Interviewer: The target is a bacterial protein of the universal stress protein family. Its sequence is MFQRILLATDGSAHADRAAEAAIRLVKEVSHASVTLLHVRTSAPKRSELLKAGFDVKTILLEEAHKVITRTKQRFREEGIVYKLEVALGDPAAEIVKYAKEGQYELIIVGSRGLNRLKEVLLGSVSHQVAHEAACPVMIVK

The starting binder, a 65-residue miniprotein, is SKKFSYPEPKNSGELVETLITNGQDLFGGVRVSDVRIDKRTNGAFVDLEDEEGEVVFTLVLKLDN

In silico complex, binder last:
Amino acid sequence: MFQRILLATDGSAHADRAAEAAIRLVKEVSHASVTLLHVRTSAPKRSELLKAGFDVKTILLEEAHKVITRTKQRFREEGIVYKLEVALGDPAAEIVKYAKEGQYELIIVGSRGLNRLKEVLLGSVSHQVAHEAACPVMIVK
Amino acid sequence: SKKFSYPEPKNSGELVETLITNGQDLFGGVRVSDVRIDKRTNGAFVDLEDEEGEVVFTLVLKLDN
């Protein structure tokens, strides 16, 4: 069953529902674990780099902690241990890469990021992840 | 919470069978409502809906030949 779960999140309402699906699955599956992945799309500005002493990972982690505040609270309330990982680049490409390299058994993503009303455009990230991933993908509406 | 007693699926086909049979137990009130096969990619799209009939998530799987 799904023991190694990669949950991708951008902090949207759909990502929050994806987090709830991950919580439910982890509670039902013995020895399941969750890795949260947040991918920042924009390169850090020069001012950000200077403030952080060119420590890009610290910049990415600081943003991720703000983005996942609700998910962290929910995981704490449910007693779920998780890892937080961060990346910079194209979200779909990084999610697929991370899932393959880490040998994850399930990717969980929201169906879209923000306020998308058209079904045919189910968010470019979720569509691309579903197409390119080698493992199962759960798309949460 | 209930303890899982299902056989652990070894591939996507077994996973789909498990979800059809046990979806309510695994995800708390969801059930498989549709399965769509895409032969170009050898993939399956499995919709799961809540008790109100709304699709809440879709699994996308690669099928073995």
């Amino acid at each position: 069953m799904f023991q190694r779960i990669l949950l991708a999140t951008d902090g949207s309402a759909h990502a929050d529902r994806a987090a709830e699906a991950a919580i439910r699955l982890v509670k039902e599956v013995s020895h399941a674990s969750v890795t949260l992945l947040h991918v920042r799309t924009s390169a850090p500005k020069r001012s950000e780099l200077l403030k952080a002493g060119f420590d890009v990972k610290t910049i990415l982690l600081e943003e991720a902690h703000k983005v996942i505040t609700r998910t962290k609270q929910r995981f704490r309330e449910e007693g779920i241990v998780y890892k937080l990982e961060v990346a910079l680049g194209d979200p779909a490409a990084e999610i697929v890469k991370y899932a393959k390299e880490g040998q994850y058994e399930l990717i969980i993503v929201g169906s879209r990021g923000l306020n998308r009303l058209k079904e045919v455009l189910l968010g470019s990230v979720s569509h691309q992840v579903a197409h390119e991933a080698a493992c199962p993908v759960m798309i949460v509406k | 919470s209930k303890k899982f007693s299902y056989p652990e699926p070894k591939n996507s086909g077994e996973l789909v069978e498990t979800l059809i049979t046990n979806g309510q137990d695994l995800f708390g009130g969801v059930r498989v409502s549709d399965v769509r096969i895409d032969k170009r990619t050898n993939g399956a799209f499995v919709d799961l809906e809540d008790e109100e009939g709304e699709v809440v998530f879709t699994l996308v799987l690669k099928l073995d030949n």

Where does it sit?

Designer: Its third strand pairs with the target's backbone from Val137 to Lys141, while its helix meets target Phe2 and Met138. Every structure and outcome here is computed, with nothing measured in a lab.

Interviewer: What does leucine in place of binder Asn22 do to binding?

Designer: It greatly enhances predicted binding, and this becomes the working design. Asn22 has no stable contact, whereas leucine rests against target Phe2, plausibly burying hydrophobic surface. The pose also shifts, and binder Phe4 gains backbone hydrogen bonds with target Glu28 and Ser30.

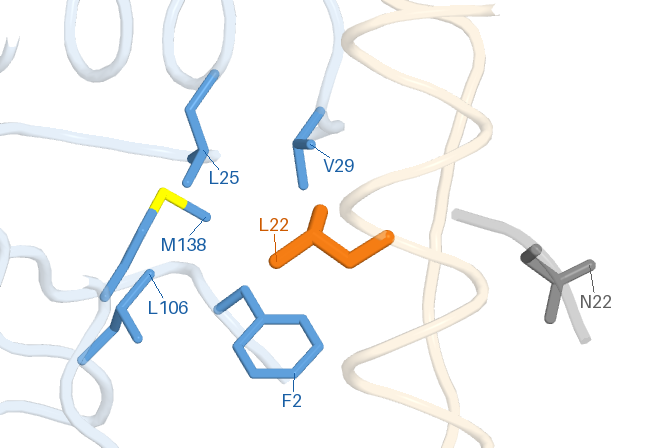
Leucine (orange) in place of Asn22 (gray, old binder overlaid on the new pose), with target Phe2, Leu25 and Met138 in blue. Each close-up shows one of several predicted models, with close polar atoms joined by dashes; the text follows the consensus of the predictions, so the two can differ.

Interviewer: Does valine in place of Leu22 make a stronger binder?

Designer: No, a weaker one is predicted, so leucine stays. Valine still touches target Phe2, but being shorter, it probably fills the space less well.

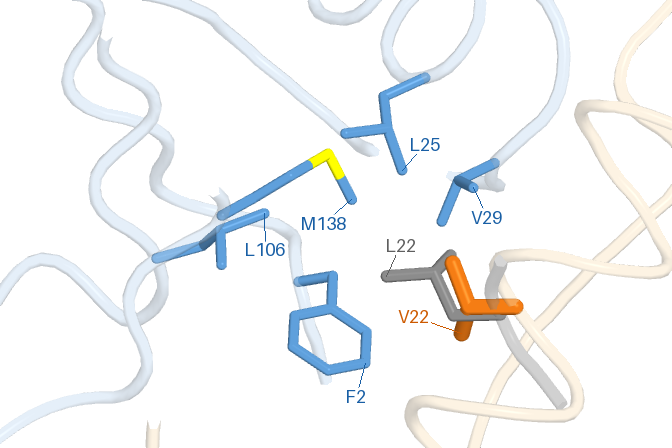
Valine in place of Leu22, with target Phe2, Leu25 and Met138.

Interviewer: Would the binder hold any differently with tyrosine in place of Val60?

Designer: Yes, far more weakly in the prediction. Tyrosine keeps valine's contact with target Ala130 and backbone bond to Val137, but loses Ile139. The pose moves, and binder Phe4 loses its backbone pairing. The ring seems too bulky, and valine stays.

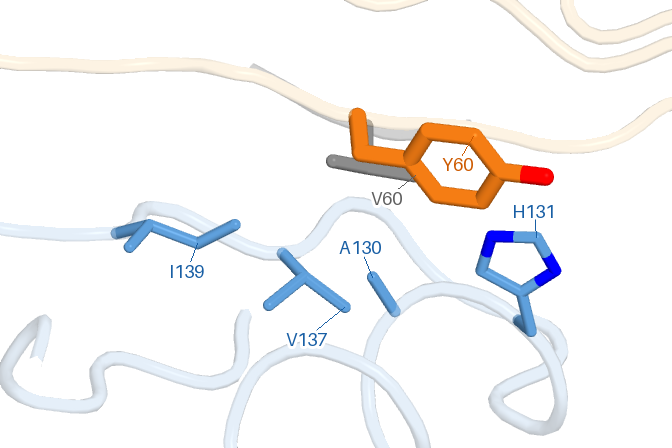
Tyrosine in place of Val60, with target Ala130, Val137 and Ile139.

Interviewer: Does valine in place of Pro7 weaken binding?

Designer: Yes, the predicted loss is large, so proline stays. Proline only grazes target Met1 and valine makes no lasting contact, but binder Phe4 loses its hydrogen bonds to target Glu28 and Ser30. Valine, branched next to the backbone, may reshape this loop.

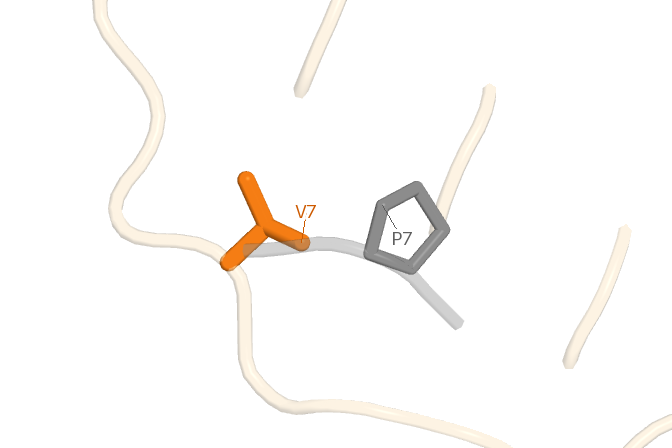
Valine in place of Pro7, with the old binder overlaid on the new pose and no target residue close enough to draw.

Interviewer: With tyrosine in place of Phe45 and arginine in place of Lys62, is it a weaker or stronger partner?

Designer: Neither, by the prediction, so the working design stands. Tyrosine only brushes target Ala130 and His131, where phenylalanine sits snugly. Arginine preserves lysine's hydrogen bond to the target's His131 backbone.

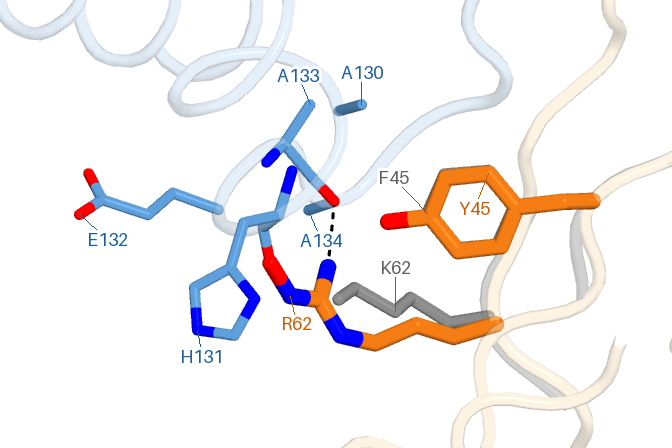
Tyrosine in place of Phe45 and arginine in place of Lys62, with target Ala130 and His131.

Interviewer: What do valine in place of Lys2 and phenylalanine in place of Thr58 do?

Designer: They impair modelled binding and are dropped. Binder position 2 hardly reaches the target either way. Phenylalanine keeps the backbone bond to target Ile139 and adds contacts with Leu122, Ile139 and Lys141, but binder Asp38, Phe45 and Val60 each lose an interaction. Neither replacement can be blamed alone.

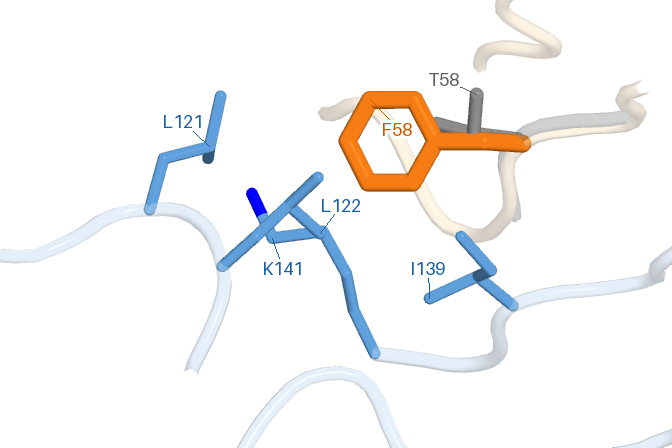
Phenylalanine in place of Thr58, with target Leu122, Ile139 and Lys141.

Interviewer: Is the variant with arginine in place of Gly43 a stronger binder?

Designer: Yes, it is predicted stronger and becomes the working design. Glycine offers no stable contact. Arginine lies along target His131 and Glu132 and hydrogen-bonds to the backbone of Ala130, His131 and Ala133. Exposed carbonyls at a helix end suit a positive donor, which probably outweighs binder Lys62 losing its bond there.

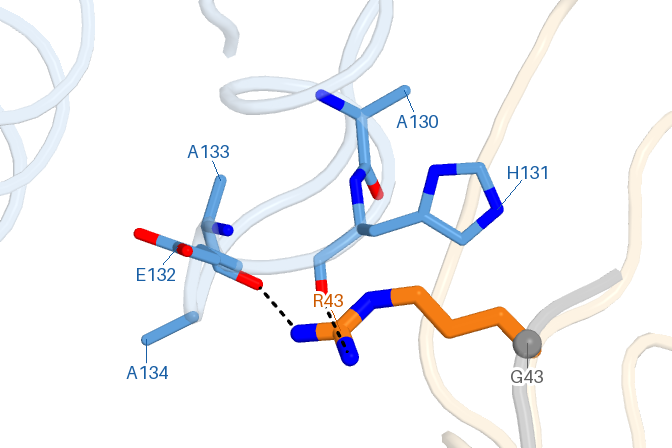
Arginine in place of Gly43, with target Ala130 through Ala134.

Interviewer: Would it bind differently with valine in place of both Leu26 and Leu61?

Designer: Yes, more strongly as modelled, and both join the working design. Val26 keeps leucine's contacts with target Arg24, Leu25 and Glu28, while Val61 gives up target Pro136. Binder Lys3, Leu15 and Leu22 gain contacts with target Val29, Phe2 and Leu25 respectively, though others disappear. Smaller side chains may let the helix settle, but this step cannot divide the credit.

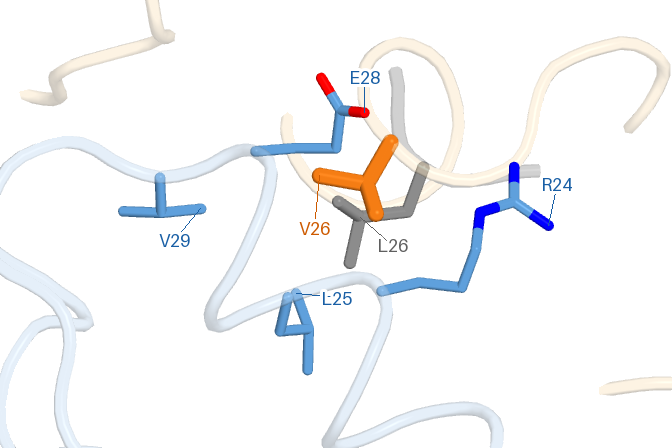
Valine in place of Leu26, with target Arg24, Leu25 and Glu28.

Interviewer: Does methionine in place of Pro7 weaken binding?

Designer: No, predicted binding looks unaffected, and proline stays. Both merely skim target Met1. Proline therefore seems dispensable, and the earlier loss may be particular to valine, although the surrounding design now differs.

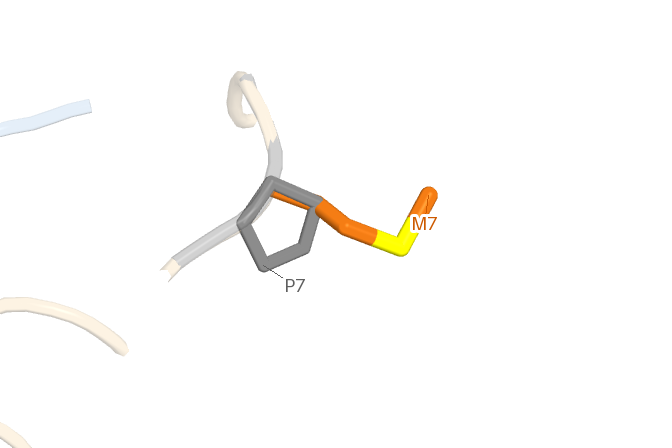
Methionine in place of Pro7, with no target residue close enough to draw.

Interviewer: Is it a weaker or stronger partner with isoleucine in place of both Ser5 and Val60?

Designer: Apparently neither, as computed, so they are not kept. Binder position 5 stays at the fringe of target Ser30. Ile60 retains target Ala130 and Val137 and adds Ile139, suggesting room for an extra carbon, if not for tyrosine's ring.

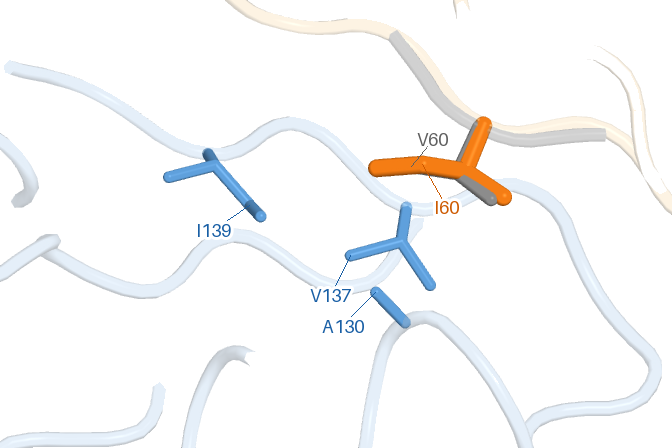
Isoleucine in place of Val60, with target Ala130, Val137 and Ile139.

Interviewer: What does phenylalanine in place of Glu8 do?

Designer: It leaves predicted binding unchanged, so glutamate stays. The ring removes a negative charge near target Glu105 and leans on that residue and Met1. The contacts don't explain why this brings no gain.

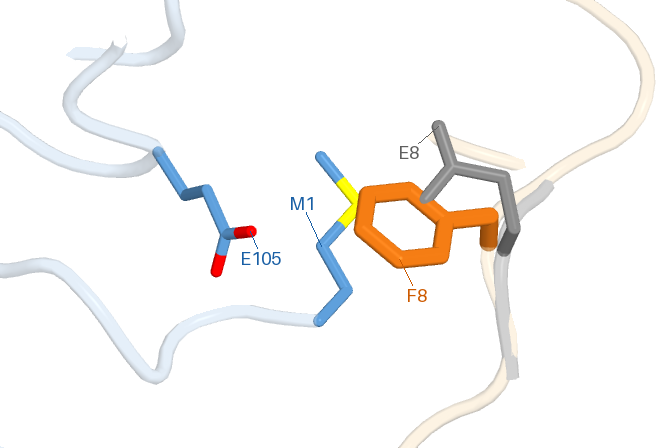
Phenylalanine in place of Glu8, with target Met1 and Glu105.

Interviewer: Does methionine in place of both Phe27 and Arg43 make a stronger binder?

Designer: No, it is expected to be weaker, and both are dropped. Met27 keeps target Ala21 and Arg24 but loses Leu25 and Met138. Met43 touches target His131 but cannot donate arginine's hydrogen bonds. Either loss could matter.

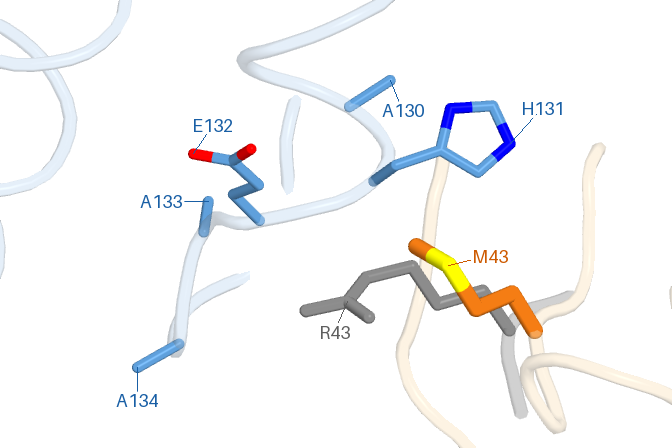
Methionine in place of Arg43, with target Ala130 through Ala134.

Interviewer: Would tryptophan in place of Phe27, with methionine in place of Leu59, change binding?

Designer: Essentially not, in the prediction, so the working design stands. Tryptophan covers target Ala21, Arg24, Leu25 and Met138 as phenylalanine does, and methionine keeps leucine's contact with target Met138. Similar chemistry seems to do the same job.

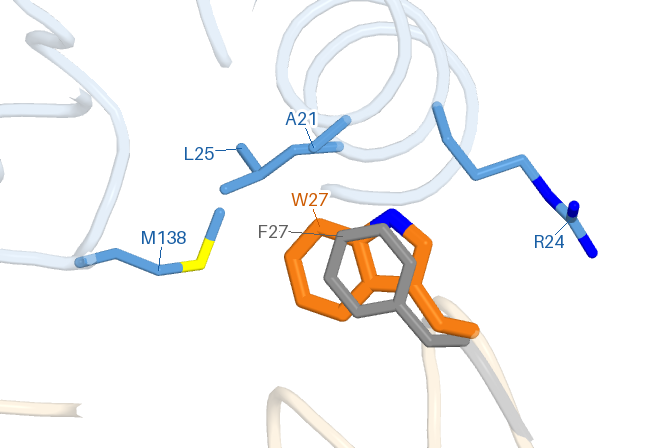
Tryptophan in place of Phe27, with target Ala21, Arg24, Leu25 and Met138.

Interviewer: Does leucine in place of Lys3 weaken binding?

Designer: No, modelled binding holds level, and lysine stays. Leucine keeps target Glu28 and Ser30 but loses Val29, so the positive charge appears unnecessary.

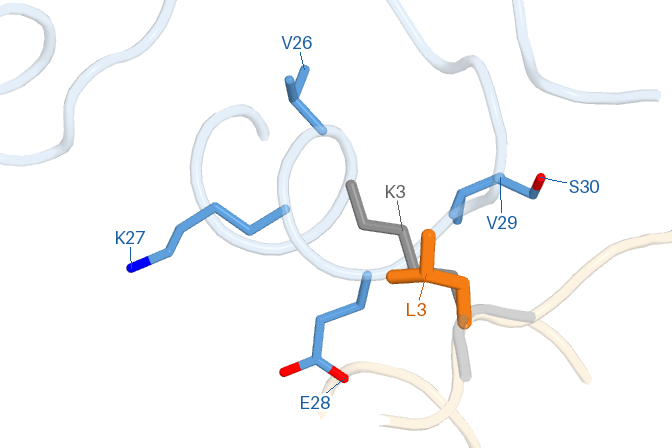
Leucine in place of Lys3, with target Glu28, Val29 and Ser30.

Interviewer: Is it a weaker or stronger partner with methionine in place of Tyr6?

Designer: Weaker, the prediction suggests, so tyrosine stays. The backbone bond to target Met1 and the contact with Phe2 survive this step, but target Val29 loses touch with both this position and binder Lys3. The broad ring probably bridges that patch better.

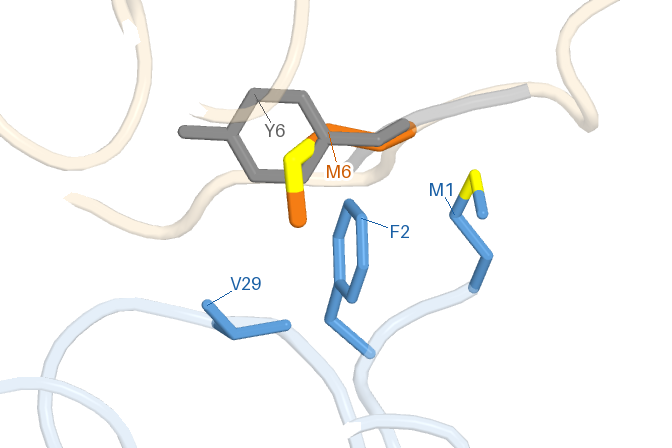
Methionine in place of Tyr6, with target Met1, Phe2 and Val29.

Interviewer: What does tyrosine in place of Glu8 do?

Designer: It leaves computed binding about the same and is not kept. Tyrosine trades the like-charge pairing for a hydrogen bond to target Glu105 and rests against it and Met1. As with phenylalanine, this loop position seems to contribute little.

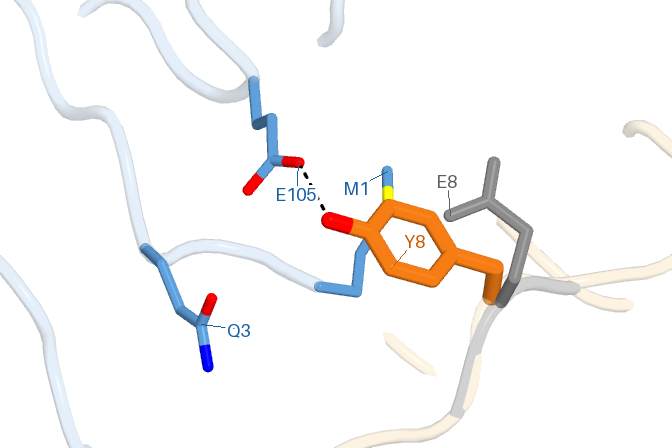
Tyrosine in place of Glu8, with target Met1, Gln3 and Glu105.

Interviewer: Which design is best overall?

Designer: The one carrying Leu22, Val26, Arg43 and Val61, predicted to bind far better than the start, with a confidently modelled interface: SKKFSYPEPKNSGELVETLITLGQDVFGGVRVSDVRIDKRTNRAFVDLEDEEGEVVFTLVVKLDN

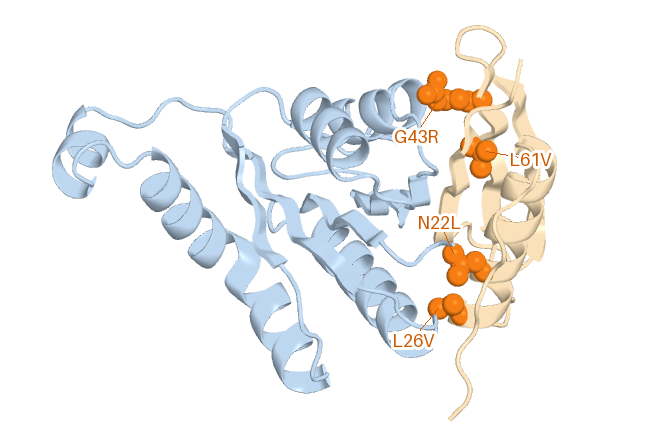
The final complex, target pale blue and binder pale orange, with side chains that differ from the start as orange spheres.

Interviewer: What does this target want from a binder?

Designer: The predictions favor backbone pairing in two regions: binder Val56, Thr58 and Val60 along target Val137 to Lys141, and binder Phe4 and Tyr6 with target Glu28, Ser30 and Met1. They favor hydrophobic cover for target Phe2, Leu25, Val29 and Met138, with leucine at binder position 22, tyrosine at 6 and probably an aromatic ring at 27. Arginine at 43 suits the target's helix end around His131, and valines at 26 and 61 help when introduced together.

They disfavor valine at binder positions 7 and 22, methionine at 6, and tyrosine at 60, where a compact aliphatic side chain fits. Paired methionines at 27 and 43 also fare worse, as does Val2 with Phe58. Extra contacts alone, as at position 8, need not improve predicted binding.